# Fitting a nanobody to a surface of mixed chemistry

How does a binder grip a surface where oily side chains lie among charges of both signs? Burying oily groups is favorable, but pulling a charge out of water is costly unless it finds a partner. Our target, a DUF1857 domain-containing protein from Streptomyces, poses this problem to a nanobody. Every structure here is modeled, and every verdict on binding is a prediction rather than a measurement.

Target: MAIIISHSALINDSTTDDQDGISYDALWETLIRKAEYPVDYVAQISECRIVERYPDGFLREAVFFGKDIVRERVTPRRDQWRIDFEVMDDPRFTAVINELDQDPEGRFRYTVSVVLSERSAKRITEVEGLLAETDAGVLETARQTAETLRKVTLDTAAA

Starting nanobody: QVQLVESGGGLVQAGDSLRLSCAASGLTFSDYNMGWFRQAPGREREFVASIRRSGSTIYGTDSVKGRFAISRDNAKNTMYLQMNSLKPEDTAVYYCAASSGRYFLLSFDYWGQGTQVTVSS

Backbone model:
């Protein structure tokens, strides 16, 4: 059974109307840069290198806390405003998906989806409370990433 | 070389309180999400509580949330679990765990050896 945990967070607030410098193209550039150079955006990633480049993406190797090595095949899909991360040889999850869209009011929205490995899906059903902990982690990631996308994209436009 | 050492367990009566401690070494404590798990004989390991590096907390069940309080002191590299109104069903070995924490999935990479808590009626 595949378990996918998804959370969305607004990037901009309709009451503040940060349209100067916030667009699909501008947000996409920030999201791509974060995928290629995550050390500048994710405090837990201490190293990242591009292992191989392909016509449709790249393979990256990131080191969390100087200890966990994570390999991901990264496939940007600009026509869908989506980046697929296929996670290689990780016992915890198999994929991460980043998406940009807009709500009915035109506010930009970031969505992160995490596809659990079969091992993690089993653990979540066997360890009471672990689903809630995992869900909270994905929600926190969505909110933090949306805030980072907003701030970095606006800072880049102002320069 | 990461070490997590639990302390504060023991034998108590129902209704008593205990405070568990988890001392951490070999890691930058403030960068880690921390958690407590427990395992009673013949049962699966159960998530009790976690505290993220941000300070936000999550509890495994409502009965634990109403009686237990998790906290951390980053200056002392120590996490705590205050357990109030203890019941016999809280009897278990309590384990401290640390997560290197990819920011959206809590996965515990390091575990302590456990401390026994026994609550007699």
């Amino acid at each position: 059974m595949a378990i996918i945990i998804s959370h969305s967070a607004l990037i901009n607030d309709s009451t503040t109307d940060d349209q100067d410098g916030i667009s699909y193209d501008a947000l996409w550039e920030t999201l791509i840069r974060k995928a290629e150079y995550p050390v500048d955006y994710v405090a837990q990633i201490s190293e990242c290198r591009i292992v191989e480049r392909y016509p449709d993406g790249f393979l990256r190797e990131a080191v969390f806390f100087g200890k966990d090595i994570v390999r991901e095949r990264v496939t940007p899909r600009r026509d869908q405003w989506r980046i697929d991360f296929e996670v290689m040889d990780d016992p915890r999850f198999t994929a991460v998906i980043n998406e940009l869209d807009q709500d009915p009011e035109g506010r930009f929205r970031y969505t992160v989806s995490v596809v659990l490995s079969e091992r993690s899906a089993k653990r979540i059903t066997e360890v009471e409370g672990l689903l809630a902990e995992t869900d909270a982690g994905v929600l926190e990631t969505a909110r933090q990433t949306a805030e980072t996308l907003r701030k970095v994209t606006l800072d880049t436009a102002a320069a | 070389q990461v070490q997590l050492v639990e302390s504060g367990g023991g034998l108590v009566q129902a209704g008593d309180s205990l405070r568990l401690s988890c001392a951490a070494s070999g890691l930058t404590f403030s960068d880690y999400n921390m958690g407590w798990f427990r395992q009673a004989p013949g049962r699966e390991r159960e998530f009790v509580a976690s505290i993220r590096r941000s300070g936000s907390t999550i509890y495994g069940t409502d009965s634990v949330k109403g009686r237990f309080a998790i906290s951390r002191d980053n200056a002392k590299n120590t996490m705590y679990l205050q357990m109030n109104s203890l019941k016999p069903e809280d009897t278990a070995v309590y384990y401290c765990a640390a997560s290197s924490g990819r920011y959206f999935l809590l996965s515990f990479d390091y575990w302590g050896q456990g401390t026994q808590v026994t609550v007699s009626s």

Numbering is sequential along each chain, with no antibody scheme. Each step makes substitutions in the working design, the best binder so far.

## 1. R102Y, F104R, L106K

Problem: In the binder's CDR3 loop, Arg102 pairs with target Asp90, Phe104 nestles among target Phe93, Val96, Val114 and Val138, and Leu106 has no lasting partner. What do R102Y, F104R and L106K do?

Solution: The variant is predicted to bind more weakly, and cannot be placed reliably. A charge in that oily patch is a plausible cause, though not separable from the other substitutions.

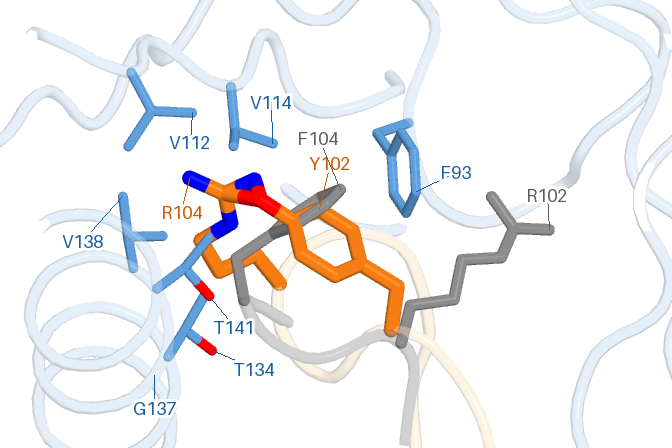
R102Y and F104R near target Phe93, Val114 and Val138, with the variant laid onto the earlier pose, old side chains gray, new ones orange and target residues blue. Only one of the repeated predictions is pictured each time, with dashes for its possible hydrogen bonds; some don't hold up in repeat predictions, and the text doesn't count them.

## 2. S100L, R102L

Problem: Binder Ser100 touches target Phe65, and binder Arg102 lies against target Phe64 and Val70. Do S100L and R102L suit these oily neighbors?

Solution: By the model, binding is less likely, and the pose is uncertain. Leucine may crowd position 100, or the lost salt bridge may matter. We keep the starting design.

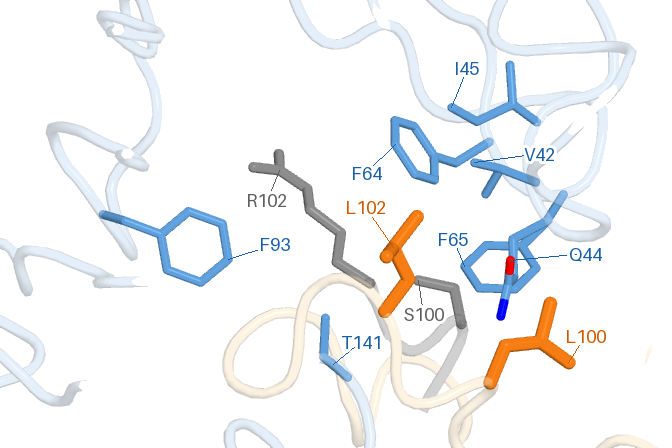
S100L and R102L near target Phe64, Phe65 and Phe93.

## 3. S100A, Y103R, Y110I

Problem: Binder Ser100, Tyr103 and Tyr110 meet target Phe65, Val42 and, faintly, Lys67, respectively. What follows from S100A, Y103R and Y110I?

Solution: Predicted binding weakens, with no dependable pose. Trading a ring for a charge at 103 is one possible reason.

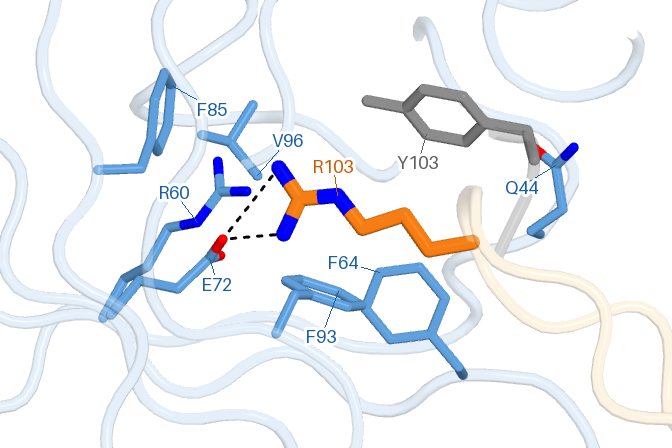
Y103R near target Arg60, Glu72 and Phe93.

## 4. Y103F, S107D

Problem: Binder Tyr103 rests on target Val42, and binder Ser107 grazes target Arg92. How do Y103F and S107D fare?

Solution: This variant is predicted to bind more tightly and becomes the working design. Phe103 sits among target Phe93, Val96, Val114 and Thr141, while Asp107 forms salt bridges with target Arg119 and Arg123. Binder Arg102 lets go of target Asp90. Easier burial without the hydroxyl and better charge pairing could each contribute.

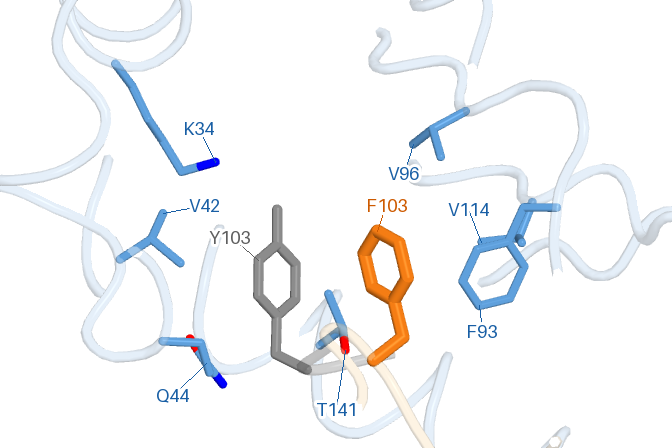
Y103F with target Val42, Phe93, Val96 and Val114.

## 5. S50W, F103S

Problem: Binder Ser50, in CDR2, now only brushes target Glu133, while binder Phe103 lies by target Phe93 and Val114. What if S50W adds a ring and F103S removes one?

Solution: The variant is far less likely to bind, by the model, and finds no convincing position. Serine probably leaves the oily patch unfilled, and tryptophan may not fit at 50.

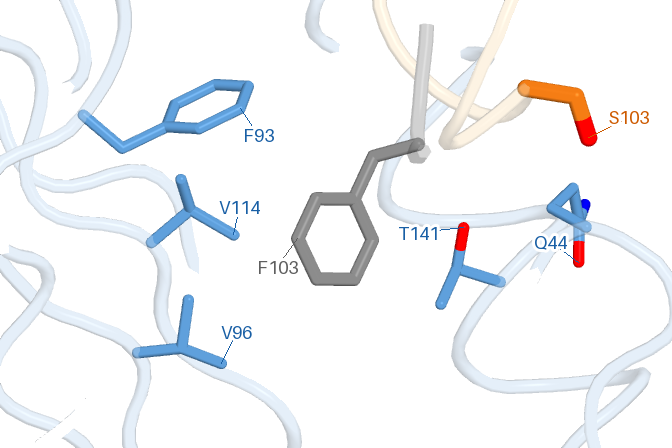
F103S near target Phe93, Val96 and Val114, with the variant laid onto the earlier pose.

## 6. F103H, F104E

Problem: Binder Phe103 and Phe104 share target Phe93 and Val114, with the second ring also reaching target Leu116 and Val138. Can the polar substitutions F103H and F104E serve here?

Solution: Much weaker binding is predicted, and the pose is unresolved. Both side chains would presumably give up water for oily surroundings that offer little in return.

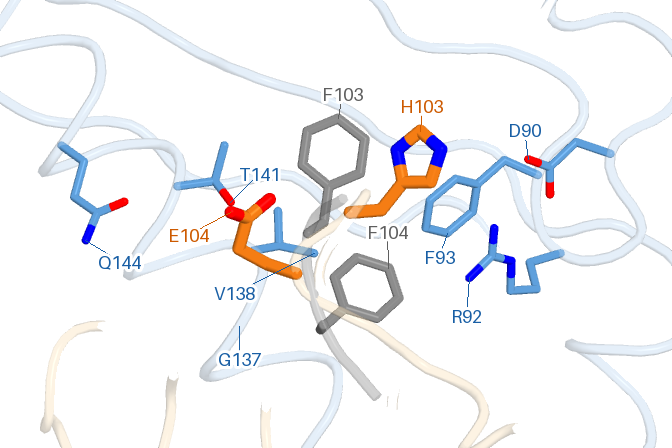
F103H and F104E near target Arg92, Phe93 and Val138.

## 7. D31S, F103Y, L105K

Problem: Binder Asp31, in CDR1, touches target Phe65. Binder Phe103 contacts target Phe93 and Val96, and binder Leu105 leans on target Glu133, with a backbone hydrogen bond to it. What do D31S, F103Y and L105K bring?

Solution: The model finds binding far less likely and offers no trustworthy pose. The restored hydroxyl may be hard to bury, and having a glutamate nearby does not guarantee that lysine fits.

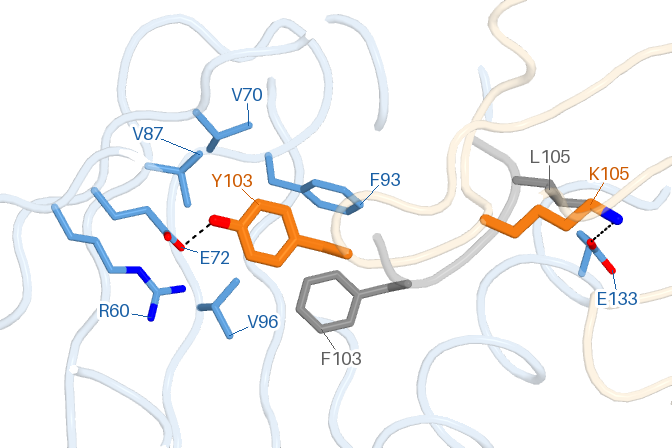
F103Y and L105K near target Phe93, Val96 and Glu133.

## 8. I58V, L105K, D107T

Problem: Binder Ile58 and Leu105 both touch target Glu133, and binder Asp107 pairs with target Arg119 and Arg123. What is the effect of I58V, L105K and D107T?

Solution: Predicted binding is much weaker, with no settled placement. Removing an acid and adding a base plausibly sets the loop against the target's arginines.

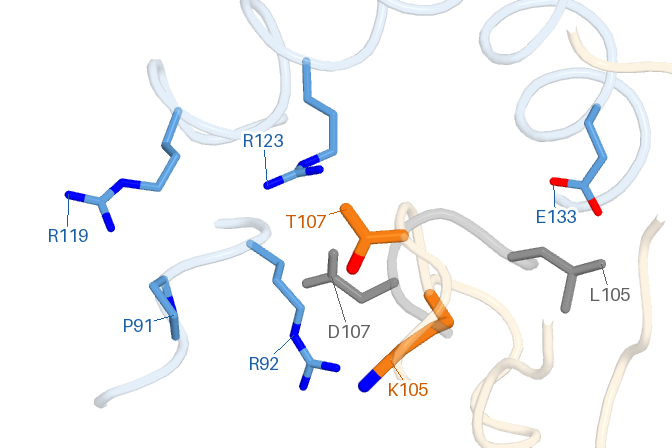
L105K and D107T near target Arg119, Arg123 and Glu133.

## 9. L105K, D107N

Problem: Binder Leu105 still lies against target Glu133, and binder Asp107 against the target's arginines. What about L105K with D107N, which keeps aspartate's shape without its charge?

Solution: This variant is far less likely to bind, by the model, and its pose is doubtful. Charge may matter at 107, but lysine at 105 is common to steps 7 through 9 and could explain them all. The step 4 design stays.

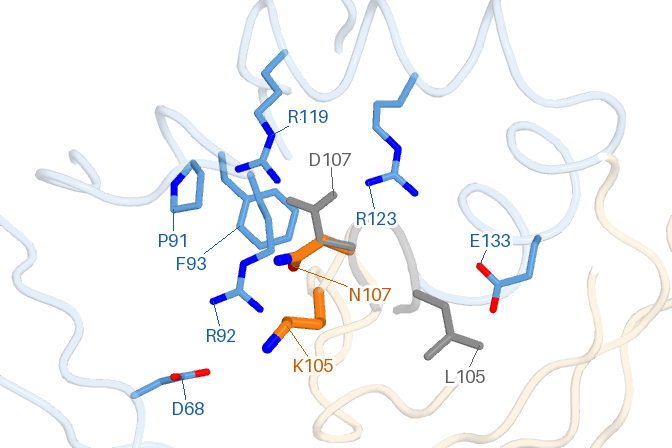
L105K and D107N near target Arg92, Arg119 and Arg123, with the variant laid onto the earlier pose.

## 10. S99T, R102M, L106V

Problem: Binder Ser99 has no regular partner. Binder Arg102 now pairs with target Glu72 but sits near target Arg60 and Phe93, and binder Leu106 contacts target Phe93, Ile124 and Thr134. What do S99T, R102M and L106V do?

Solution: The variant is predicted to bind much more tightly and is carried forward. The pose shifts: Met102 lies on target Val114 and Thr141, Val106 only skims the target, and Thr99 stays free. Binder Phe103 gains target Leu116 and Thr134, while binder Phe104 leaves target Phe93 and Val114 and makes a backbone hydrogen bond to target Glu133. A neutral, flexible methionine may let the loop settle better, but the credit belongs to the set.

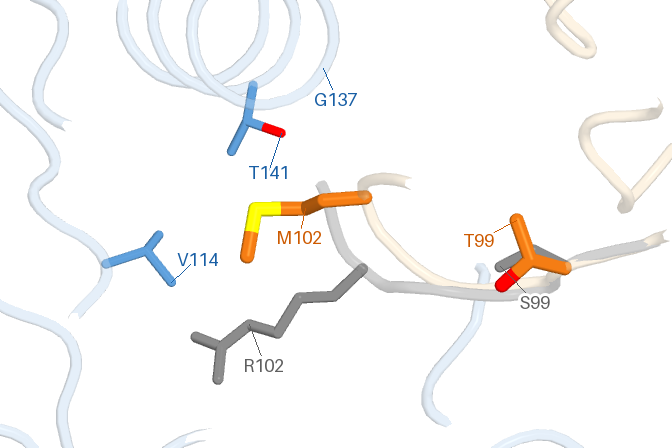
S99T and R102M with target Val114, Gly137 and Thr141, the old binder laid onto the new pose.

## 11. R52M

Problem: Binder Arg52, in CDR2, forms salt bridges with target Glu133 and Glu140. How does R52M fare on its own?

Solution: Far weaker binding is predicted, and no reliable pose emerges. Methionine keeps much of the length but none of the charge, suggesting that those salt bridges anchor the binder.

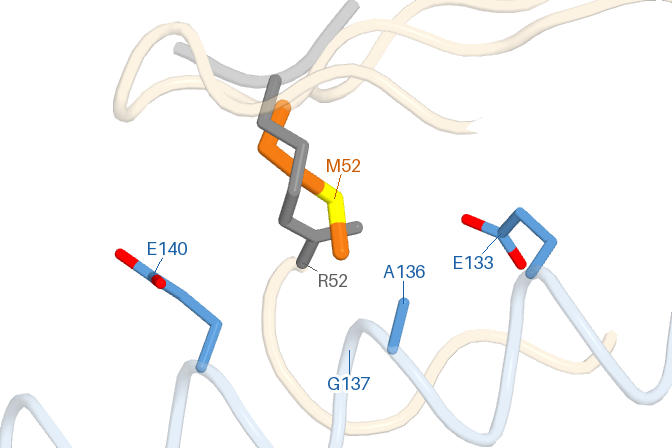
R52M near target Glu133 and Glu140.

## 12. F108D

Problem: Binder Phe108 lies against target Pro91, Arg92 and Arg119. What happens when F108D swaps the ring for an acid?

Solution: Binding is more likely, by the model, and this becomes the working design. Asp108 forms a salt bridge with target Arg119, so this basic patch seems to prefer a counter-charge to a ring. Elsewhere, binder Thr99 gains a hydrogen bond to target Arg92, and binder Met102 reaches target Gly137 and Val138.

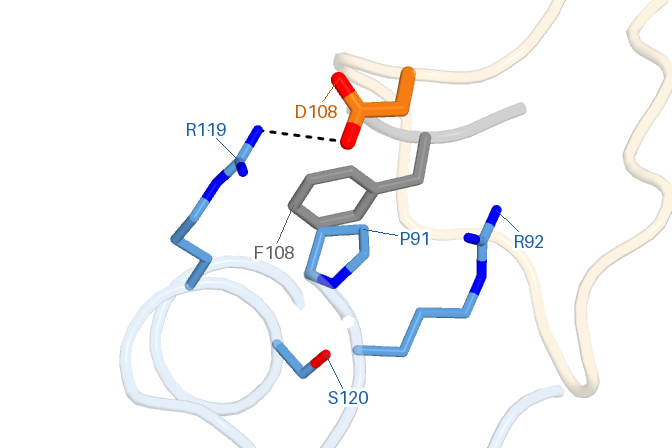
F108D with target Pro91, Arg92 and Arg119.

## 13. L105I

Problem: Binder Leu105 now rests on target Pro91, Arg92, Arg119 and Ser120. Does moving its branch point with L105I matter?

Solution: Predicted binding is essentially unchanged, so leucine stays. Isoleucine meets the same residues, which suggests that either oily shape will do.

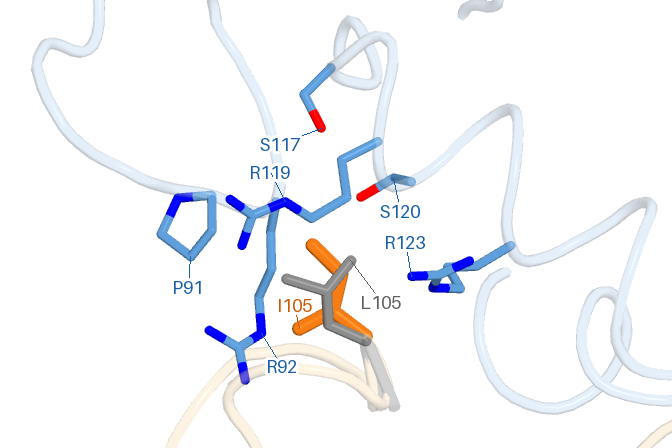
L105I with target Pro91, Arg92, Arg119 and Ser120.

## 14. M102D

Problem: Binder Met102 touches target Phe93, Val114, Gly137, Val138 and Thr141. What does an acid do here, through M102D?

Solution: The variant is predicted to bind more weakly and is set aside. Asp102 merely grazes target Thr141, probably being too short and polar for the patch. A new hydrogen bond from binder Ser50 to target Glu133 does not make up the difference.

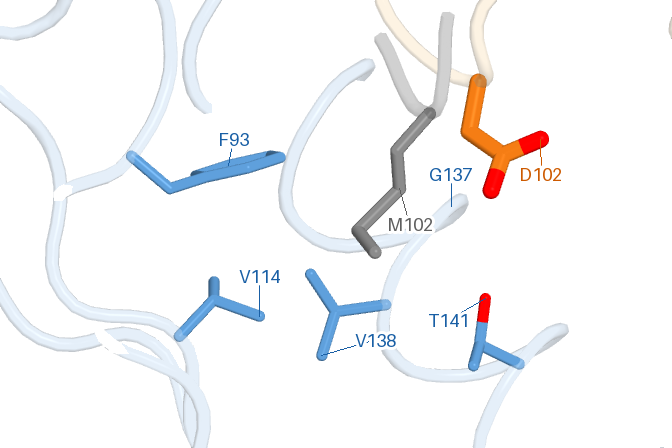
M102D with target Phe93, Val114, Val138 and Thr141.

## 15. R53Q, F104H, V106W

Problem: Binder Arg53 brushes target Gln44, binder Phe104 lies on target Glu133, and binder Val106 skims target Arg123, Val127 and Leu130. What comes of R53Q, F104H and V106W?

Solution: By the model, binding is far less likely. The pose shifts, Gln53 has no stable partner, and His104 and Trp106 make only glancing contact. The hydrogen bonds from binder positions 104 and 99 to target Glu133 and Arg92 disappear. Tryptophan's bulk or histidine's polarity may unseat the loop.

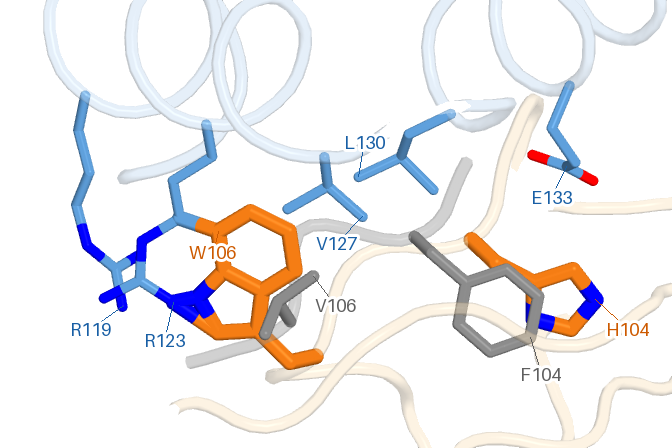
F104H and V106W near target Arg123, Leu130 and Glu133.

## 16. V106I

Problem: Binder Val106 lightly meets target Arg123, Val127 and Leu130. What does the extra carbon of V106I change?

Solution: The variant is about as likely to bind, by the model, and valine is retained. Ile106 sits more firmly against target Arg123 and Leu130, so added contact need not improve the prediction.

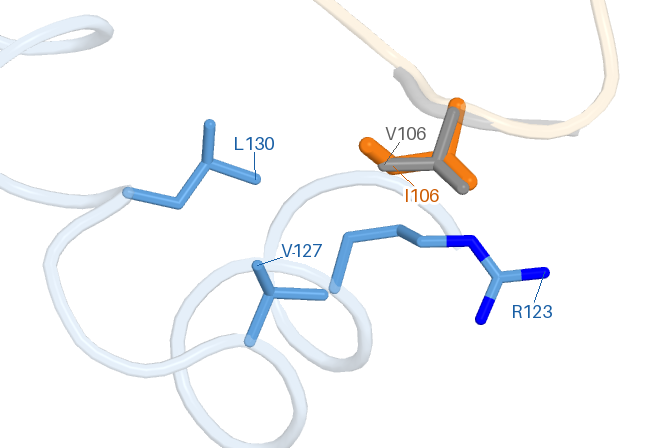
V106I with target Arg123, Val127 and Leu130.

## 17. R52E, I58L, F103W

Problem: Binder Arg52 pairs with target Glu133 and Glu140, and binder Ile58 touches target Ala132 and Ala136. Binder Phe103 lies among target Arg92, Phe93, Leu116, Ser120 and Thr134. How do R52E, I58L and F103W fare?

Solution: The variant is predicted to bind far more weakly, without a credible pose. Glutamate facing glutamates probably repels, consistent with step 11. That leaves the other substitutions hard to judge.

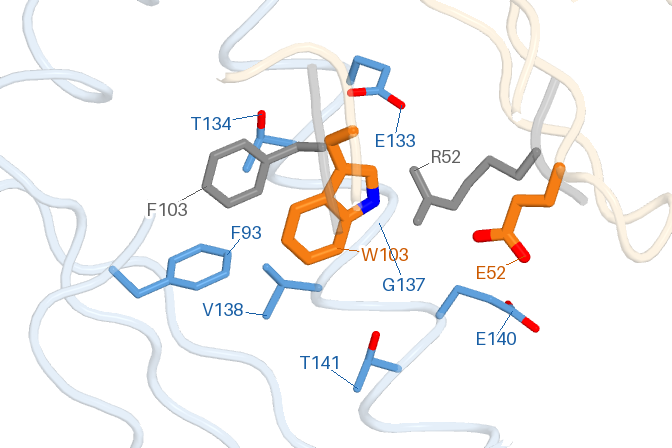
R52E and F103W near target Phe93, Glu133 and Glu140.

## What this target wants

The best design comes from step 12 and carries S99T, R102M, Y103F, L106V, S107D and F108D. It is predicted to bind much more tightly than the start, with a confidently modeled interface.

Final nanobody: QVQLVESGGGLVQAGDSLRLSCAASGLTFSDYNMGWFRQAPGREREFVASIRRSGSTIYGTDSVKGRFAISRDNAKNTMYLQMNSLKPEDTAVYYCAATSGMFFLVDDDYWGQGTQVTVSS

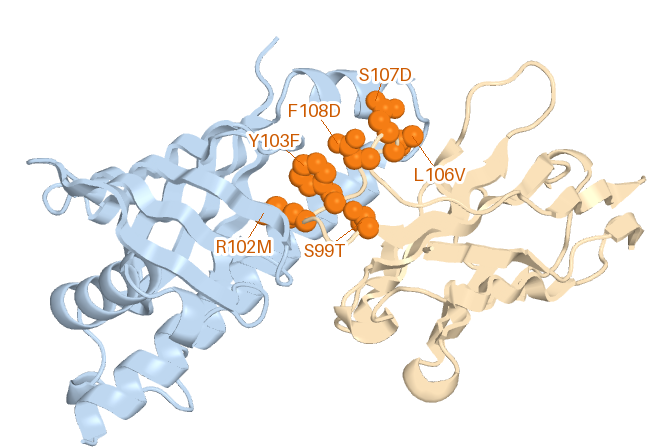
The final complex, with the target pale blue, the binder pale orange and side chains that differ from the start as orange spheres.

The predictions favor an oily center flanked by matched charges. Binder Met102 and Phe103 cover the target patch around Phe93, Val114, Leu116 and Val138. Binder Phe104 lies on target Glu133, and either leucine or isoleucine serves at 105. Valine or isoleucine suffices at 106. The framework contributes too, with binder Phe37 and Phe47 meeting the target stretch from Val127 to Glu133.

On one flank, the predictions favor arginine at binder position 52, facing target Glu133 and Glu140. On the other, they favor aspartates at binder positions 107 to 109, facing target Arg92, Arg119 and Arg123.

The clearest things to avoid are losing the positive charge at 52 and putting an acid at 102. Polar or charged side chains at 103 to 105, and tryptophan at 50, 103 or 106, also accompany weaker predicted binding, though only ever alongside other substitutions.